The target is the Phage tail fibre protein N-terminal domain-containing protein from Clostridium.

Target sequence: MAEIITSITTNKARQKLAKSHYSGSTVPKITMAGWGTGGVDINGDVIKPSSAAAQVAGEIIKNKIKTSTLSQDGLSVIFTAELMPGEAGVLNQKISTVGLYDEEGDLVLIKNFTPKQMDTDSKITIECTEQF

Starting nanobody, numbered sequentially along the chain: EVQLLESGGGEVQPGGSLRLSCAASGFTISNSIMSWYRQAPGKQREWVSTIFDSGTTYYAESVKGRFTISRDNAKNTLYLQMSSLRAEDTAVYYCATKLLERSGGDTYKIRRYWGQGTLVTVKP

Predicted structure:
């Protein structure tokens, strides 16, 4: 069974970058991950996320990003987000989407993936890369 | 070959304590998610506790505050320290893990492994 992953950088994130080049405004830090069940359609197939989305589809919870690392060449940031079964509302859910939020609360990046059942001995660890 | 061998079960009075051990071979427990389950006579097997590769632990509500899961990575051994034992804790206790294994060709599958179990009896 093949794992399917699809991701997109949001329009809001792109707008903040454009504004930074235009006016010198600061681009906010990416600090939180939101996790949800809405990464699939009614048939259970992974869908392409919308670049216009403002919130993770079917979001259950937000938690802090586990790690962030600047790549050796300085051209990307690698974020690791992790979801544990003991977090509120997570046990017994089928998780299919994660999104990264900045400190202003705006959604920056969305990944949709083949659903993962959250039972008592499961966790999800997802790497999200922002390339520049 | 993956093996899980439980020990430390026995009879104990209510309020007593026992420490269960699970010796693992064929894989490294520090890189694995390790769990304890139990099965009382006539009942379905139920989850007791899990320790994740990070060291994070979770417990079933019925044992929270009384049982402690831990591991010794150098001995490749999982433990369950049980205290304040009650009659309802009488069960066969199993250690378990999930491992990613090659299932044929280029395909991989998560396979669950169980030990043989160790009996804990809390006297009435």
């Amino acid at each position: 069974m093949a794992e399917i992953i699809t991701s997109i950088t949001t329009n809001k994130a792109r707008q903040k970058l454009a504004k930074s080049h235009y006016s010198g405004s600061t681009v906010p830090k990416i600090t939180m991950a939101g996790w949800g069940t809405g990464g699939v359609d009614i048939n259970g197939d992974v869908i392409k996320p919308s670049s216009a989305a403002a919130q993770v589809a079917g979001e259950i919870i937000k938690n802090k990003i586990k790690t962030s690392t600047l790549s050796q060449d300085g051209l990307s940031v690698i974020f690791t987000a992790e979801l544990m079964p003991g977090e509120a509302g997570v046990l017994n859910q089928k998780i299919s989407t994660v999104g990264l939020y900045d400190e202003e609360g705006d959604l920056v990046l969305i990944k949709n993936f083949t659903p993962k059942q959250m039972d008592t001995d499961s966790k999800i660890t997802i790497e999200c890369t922002e390339q520049f | 070959e993956v093996q899980l061998l439980e020990s430390g079960g026995g009879e104990v009075q209510p309020g007593g304590s026992l420490r269960l051990s699970c010796a693992a071979s064929g894989f490294t427990i520090s890189n694995s998610i390790m769990s304890w389950y139990r099965q009382a006579p006539g009942k379905q097997r139920e989850w007791v506790s899990t320790i994740f590769d990070s060291g994070t632990t979770y417990y079933a509500e019925s044992v929270k505050g009384r049982f402690t899961i831990s591991r010794d990575n150098a001995k490749n051994t999982l433990y369950l320290q049980m205290s304040s034992l009650r009659a309802e804790d009488t069960a066969v206790y199993y250690c378990a893990t999930k491992l990613l294994e090659r299932s044929g060709g280029d395909t991989y599958k998560i396979r669950r492994y169980w030990g043989q179990g160790t009996l804990v009896t809390v006297k009435p």

All structures and binding effects here are computed estimates, which only experiments could confirm.

## Design 1: D106S/K109E

Problem: What happens when the binder's CDR3 loop takes D106S/K109E, removing one charge and reversing another?

Solution: Predicted binding is greatly improved, and this design becomes the incumbent, the one that later mutations build on. Neither old residue has a steady target contact. Now E109 rests against target S122 and hydrogen bonds to the backbone of target K123, while S106 grazes target I5, T125 and I126.

Binder T107 gains a backbone-to-backbone hydrogen bond with target T125, and binder K98 trades a salt bridge to target D119 for a bond to the backbone of target D121. CDR3 appears to settle along a target strand, though neither mutation can be credited alone.

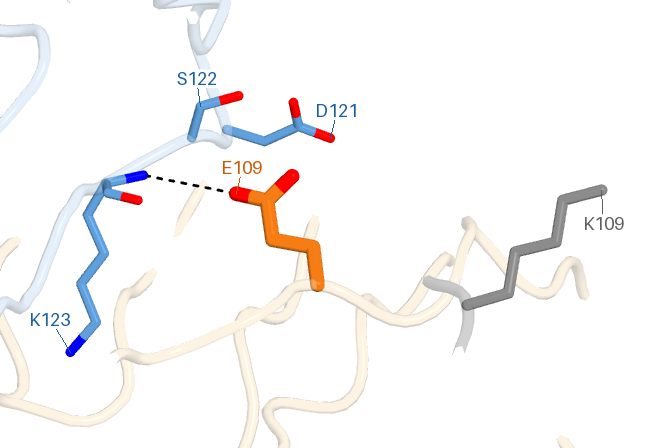
K109E near target D121, S122 and K123, with the old binder laid onto the new pose, the old side chain gray, the new one orange and target residues blue. Throughout, dashed lines are the polar contacts of just the one model drawn; only those that persist from model to model count as bonds in the text.

## Design 2: Y58F

Problem: Y58F removes a hydroxyl from the binder's CDR2 but keeps the aromatic ring. Does it matter?

Solution: The design is predicted to bind worse than the incumbent. Tyrosine lies against target M84, P85 and G86, whereas phenylalanine keeps P85 and G86 but exchanges M84 for T120. The hydroxyl may help position the ring on this target loop.

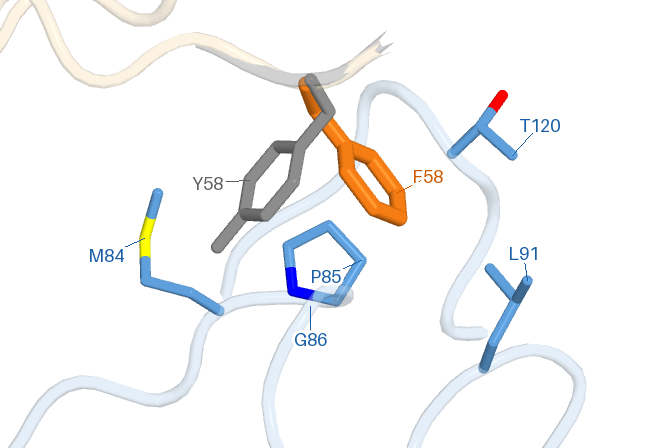
Y58F beside target M84, P85, G86, L91 and T120.

## Design 3: T50S

Problem: How does the binder respond to T50S, which trims a methyl group from CDR2?

Solution: Predicted binding is essentially unchanged, and the incumbent stays. Threonine sits against target D121, while the smaller serine only brushes target T120 and D121. That close fit seems to contribute little.

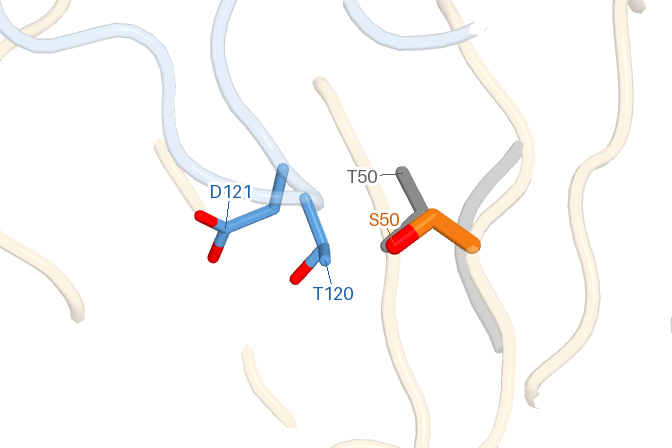
T50S with target T120 and D121.

## Design 4: G105D

Problem: What does an acidic side chain, added by G105D, do in the binder's CDR3?

Solution: Predicted affinity is far lower. The glycine forms a backbone-to-backbone hydrogen bond with target E127, but aspartate holds no lasting contact. Binder T107 and K98 also lose their bonds to the backbones of target T125 and D121, and binder E109 leaves target S122. Glycine allows backbone angles that other residues resist, so the loop's shape may depend on it.

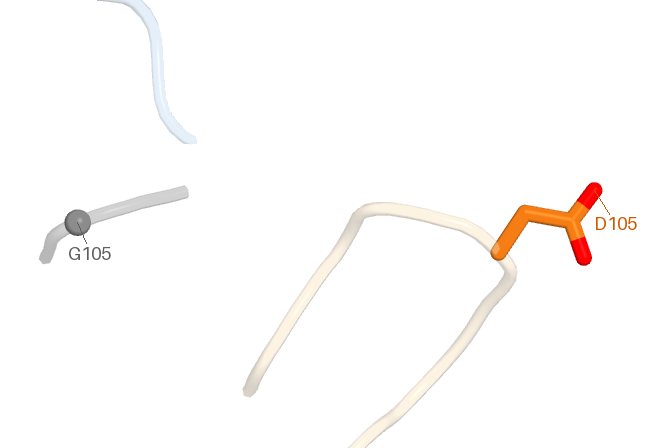
G105D, with the old binder laid onto the new pose and no target residue close enough to draw.

## Design 5: Y108N

Problem: Y108N replaces a large ring in the binder's CDR3 with a small amide. What follows?

Solution: The design scores about level with the incumbent and is not kept. The tyrosine has no stable target partner here, and asparagine only skims target E3 and K116, so there is apparently little to lose or gain.

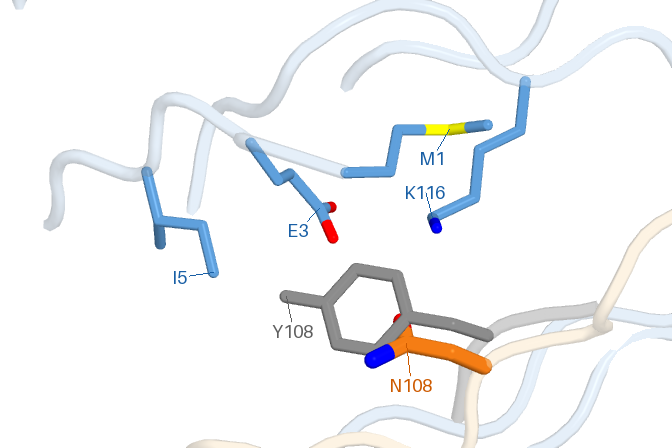
Y108N near target M1, E3, I5 and K116.

## Design 6: K98E

Problem: What is the effect of K98E, a charge reversal at the base of the binder's CDR3?

Solution: This design is predicted to bind far worse. Lysine lies against target D121, forms a salt bridge with it, and hydrogen bonds to its backbone and to target S122. The glutamate variant cannot be placed reliably on the target. A plausible cause is that an acid facing D121 turns attraction into repulsion.

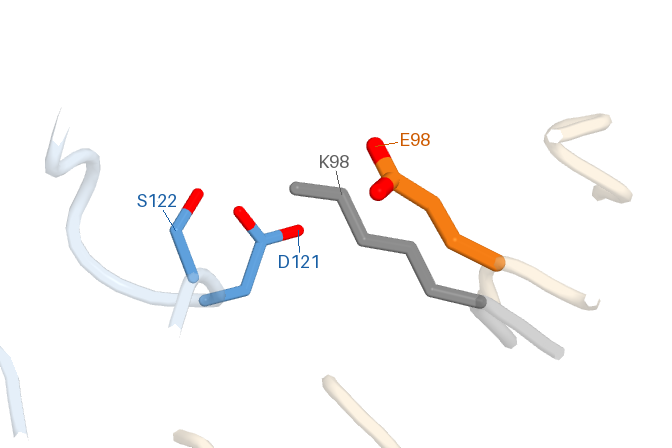
K98E, with the variant laid onto the earlier design's pose beside target D121 and S122.

## Design 7: F52M/Y108R

Problem: How does the binder fare with F52M/Y108R, which replaces rings in CDR2 and CDR3 with flexible chains?

Solution: It scores far below the incumbent. Binder F52 spans two target loops, touching M84 and P85 in one and D121, S122 and K123 in the other, while binder Y108 has no steady partner. The variant's binding position is too uncertain to assign contacts. Losing the F52 ring is the likelier cause, but the mutations are not tested apart.

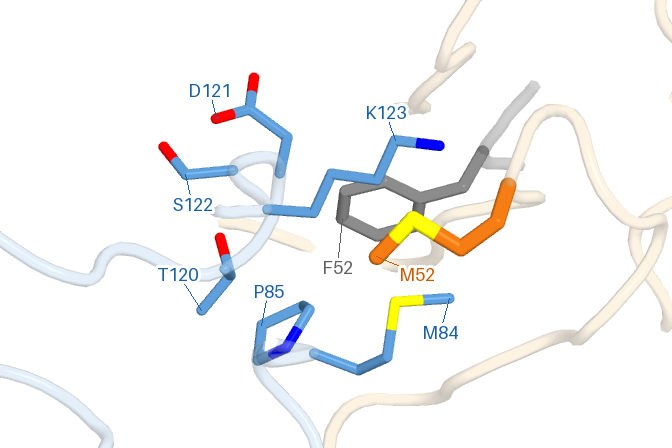
F52M among target M84, P85 and T120 through K123.

## Design 8: Y58D

Problem: What if Y58D puts a short, charged side chain in the binder's CDR2?

Solution: Predicted binding is sharply reduced. Aspartate keeps none of the tyrosine's contacts with target M84, P85 and G86. Binder T56 also parts from target M84, binder F52 from target S122, and binder K98 from the backbone of target D121. The ring, which phenylalanine retains, may support the neighboring interface too.

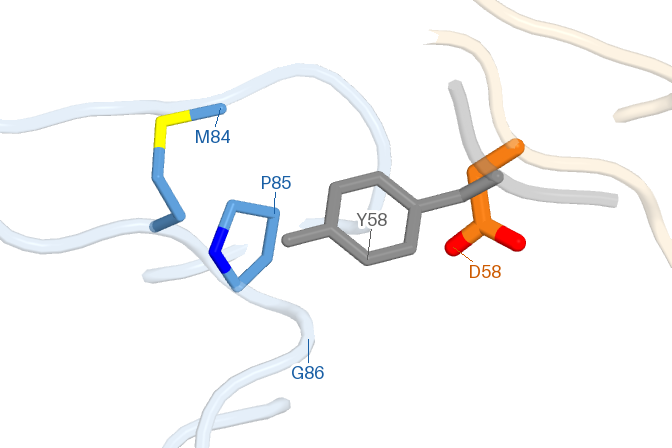
Y58D with target M84, P85 and G86.

## Design 9: G105R

Problem: G105R gives the binder's CDR3 a long, positive side chain. How does that compare with glycine?

Solution: The design scores far below the incumbent. The backbone bond to target E127 disappears, and arginine finds no steady replacement. Binder K98 again loses the backbone of target D121, and binder E109 loses target S122. Similar damage from opposite charges points to loop shape or crowding.

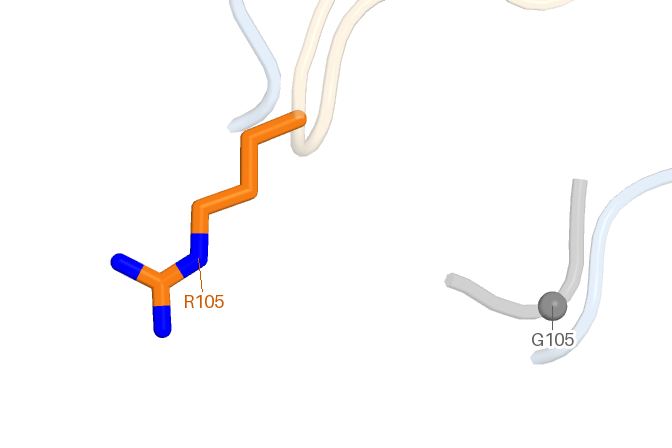
G105R, with the old binder laid onto the new pose and no target residue within drawing range.

## Design 10: Y58F/E109K

Problem: What comes of Y58F/E109K, which pairs the binder's CDR2 phenylalanine with its original CDR3 lysine?

Solution: Predicted affinity is much lower. In the incumbent, Y58 covers target M84 through G86, and E109 engages target S122 and K123. The variant yields no trustworthy arrangement to compare. Y58F alone costs less, which suggests that lysine adds harm, perhaps because it sits near the positive target K123.

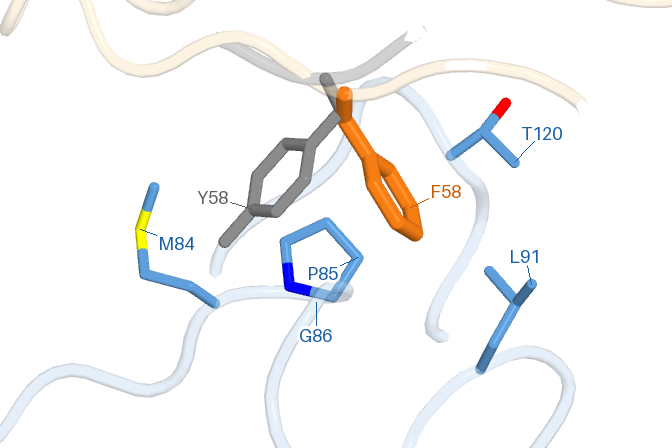
Y58F near target M84, P85, G86, L91 and T120.

## Design 11: Y108H

Problem: Does Y108H, a smaller and more polar ring in the binder's CDR3, make a difference?

Solution: Predicted binding is about the same, so the incumbent stands. Where tyrosine has no steady contact, histidine makes only glancing ones with target E3 and K116. As with asparagine, the position seems peripheral in this background.

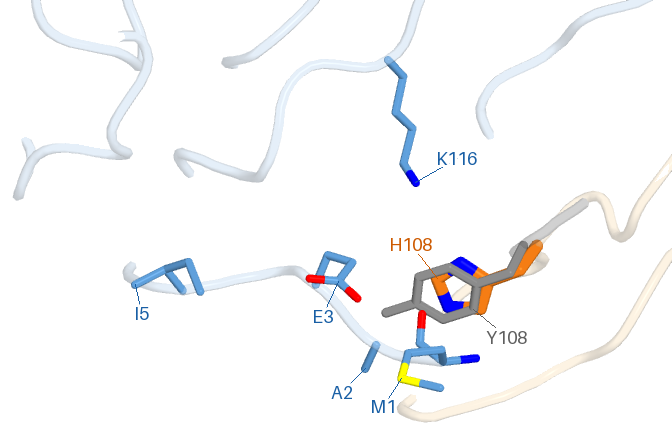
Y108H near target M1, A2, E3, I5 and K116.

## Design 12: S32N

Problem: S32N exchanges a hydroxyl for an amide in the binder's CDR1. What is the result?

Solution: The design is predicted to bind better and becomes the incumbent, carrying S32N/D106S/K109E. Neither serine nor asparagine touches the target steadily. The gains appear in the binder's CDR3, with new hydrogen bonds from the G105 backbone to target E127, from S106 to that residue's backbone, and from T107 to target T125. The effect looks indirect, and the contacts do not reveal how it arises.

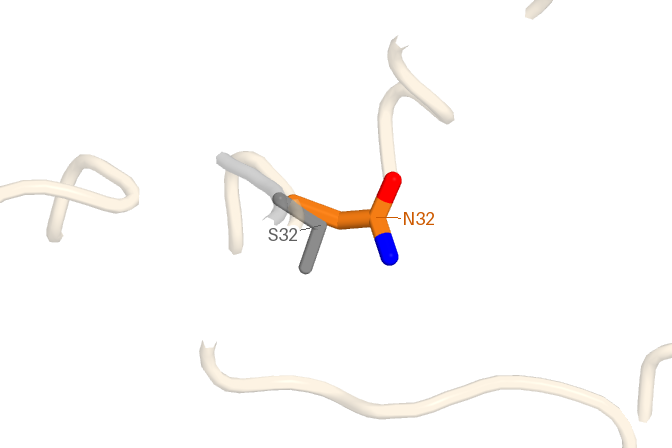
S32N, with no target residue close enough to draw.

## Design 13: T56D

Problem: How does T56D, a new negative charge in the binder's CDR2, change the prediction?

Solution: Predicted affinity is lower than the new incumbent's. Threonine rests on target M84, but aspartate hardly reaches it, and binder Y58 loses contact with target P85. A carboxylate is probably a poor neighbor for the nonpolar methionine.

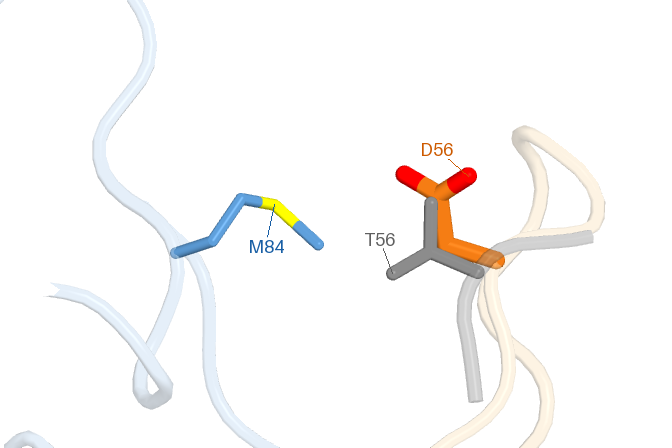
T56D beside target M84.

## Design 14: G105A/Y108F

Problem: G105A/Y108F adds a methyl group and removes a hydroxyl in the binder's CDR3. Where does this design land?

Solution: It scores far below the incumbent. There, the G105 backbone bonds to target E127 and Y108 now leans on target E3. Neither replacement keeps a steady contact, and binder T107 loses a hydrogen bond to target T125. Harm from alanine would fit the other glycine substitutions, though Y108F may share the blame.

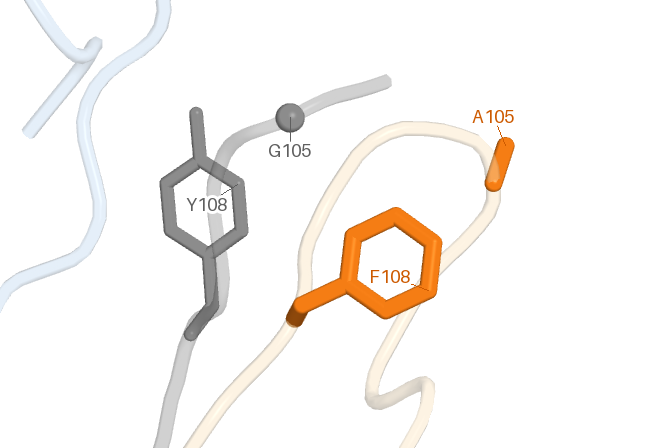
G105A/Y108F, with the old binder laid onto the new pose and no target residue near enough to show.

## Design 15: Y58F

Problem: What does the CDR2 mutation Y58F do now that the binder carries N32?

Solution: Predicted binding is again reduced. Of the tyrosine's target partners, M84, P85 and G86, phenylalanine keeps only P85. The modelled preference for the hydroxyl holds in both backgrounds.

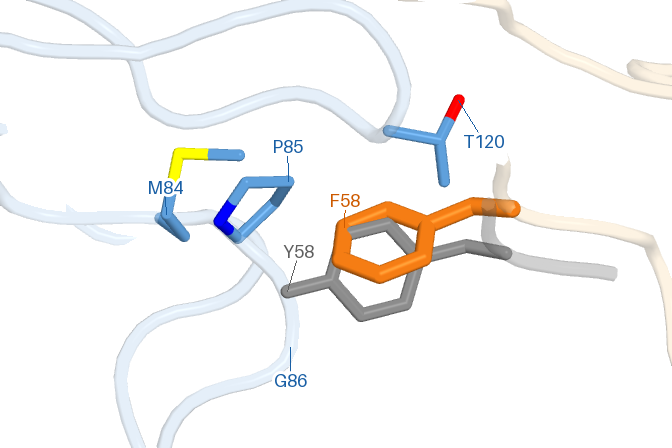
Y58F with target M84, P85, G86 and T120.

## Design 16: N32A/E109K

Problem: What happens with N32A/E109K, which shortens a side chain in the binder's CDR1 and restores lysine in CDR3?

Solution: The design is predicted to bind much worse. Binder position 32 still has no steady contact, and lysine loses the glutamate's hold on target S122 and K123. Binder G105 and S106 lose their bonds to target E127, and binder T107 its backbone pairing with target T125.

Two starting contacts return: binder T50 bonds to the backbone of target T120, and binder K98 forms a salt bridge with target D119. The interface seems to revert toward its original arrangement, although neither mutation's share is isolated.

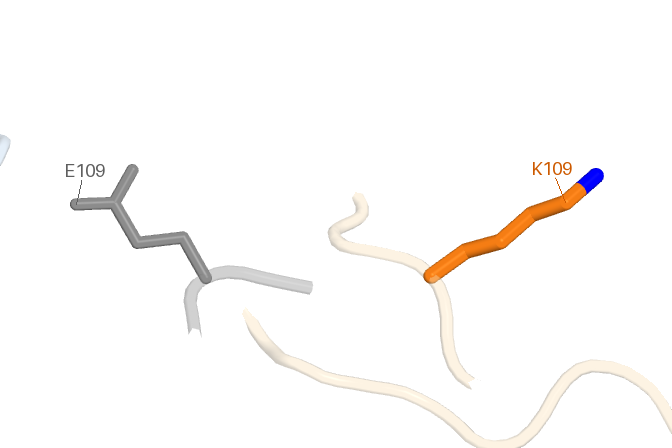
E109K, with the old binder laid onto the new pose and no target residue close enough to draw.

## Design 17: S54T

Problem: Does the extra methyl group of S54T matter in the binder's CDR2?

Solution: Predicted affinity is about unchanged, and the mutation is not carried forward. Serine has no stable contact, and threonine merely grazes target K66, E82, M84 and K123, apparently too lightly to count.

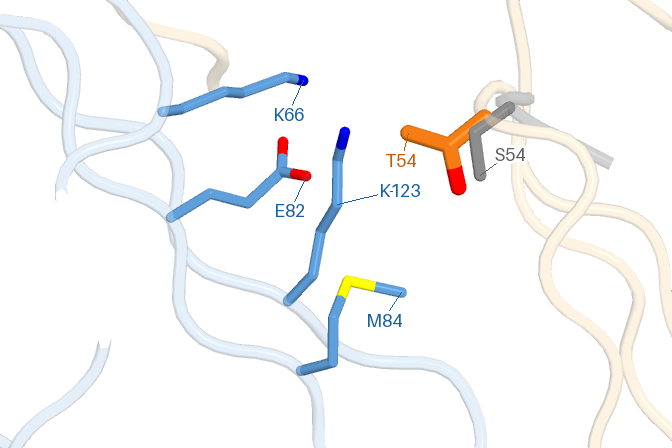
S54T near target K66, E82, M84 and K123.

## Design 18: T56D/Y58F

Problem: How do the binder's CDR2 mutations T56D/Y58F behave together?

Solution: The pair scores below the incumbent. Aspartate only brushes target M84, where threonine fits closely, and phenylalanine keeps target P85 and G86 but loses M84. As with each mutation alone, poorer coverage of that methionine may explain the result.

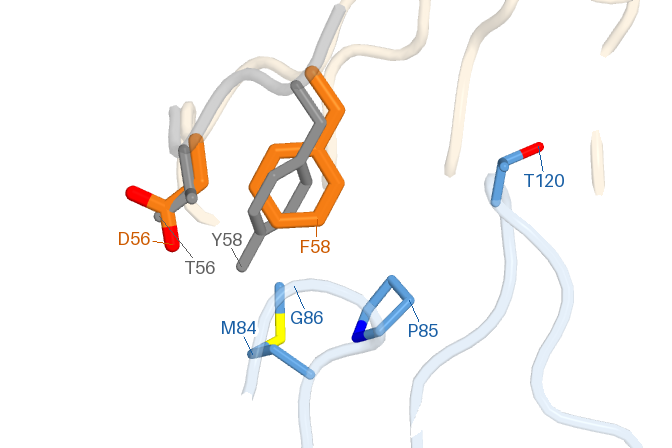
T56D/Y58F with target M84, P85, G86 and T120.

## What the target wants

The best design overall is Design 12, with S32N/D106S/K109E. It is predicted to bind far better than the starting nanobody, and its interface is modelled with moderate confidence.

Final sequence: EVQLLESGGGEVQPGGSLRLSCAASGFTISNNIMSWYRQAPGKQREWVSTIFDSGTTYYAESVKGRFTISRDNAKNTLYLQMSSLRAEDTAVYYCATKLLERSGGSTYEIRRYWGQGTLVTVKP

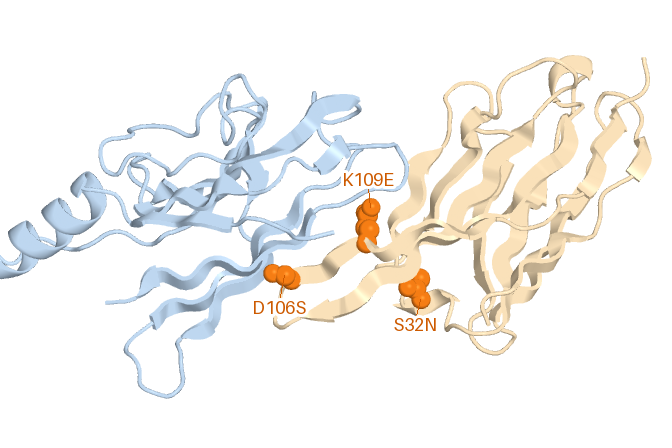
The whole final complex, with the target pale blue, the binder pale orange and side chains that differ from the start as orange spheres.

The predictions favor positive and polar groups around target D121, supplied by binder K98, R112 and Y37, of which only K98 is tested. Over target M84 through G86, they favor aromatic and uncharged side chains: tyrosine at binder position 58, threonine at 56 and probably phenylalanine at 52.

Along target S122 through E127, they favor a hydrogen-bonding CDR3 with glycine at 105, T107, and the S106/E109 pair, apparently helped indirectly by binder N32. Binder positions 50 and 54 tolerate conservative changes, and 108 accepts asparagine or histidine, at least before S32N. The changes to avoid in the binder are an acid at 56, 58 or 98, loss of the Y58 hydroxyl, a side chain at 105, and probably lysine at 109.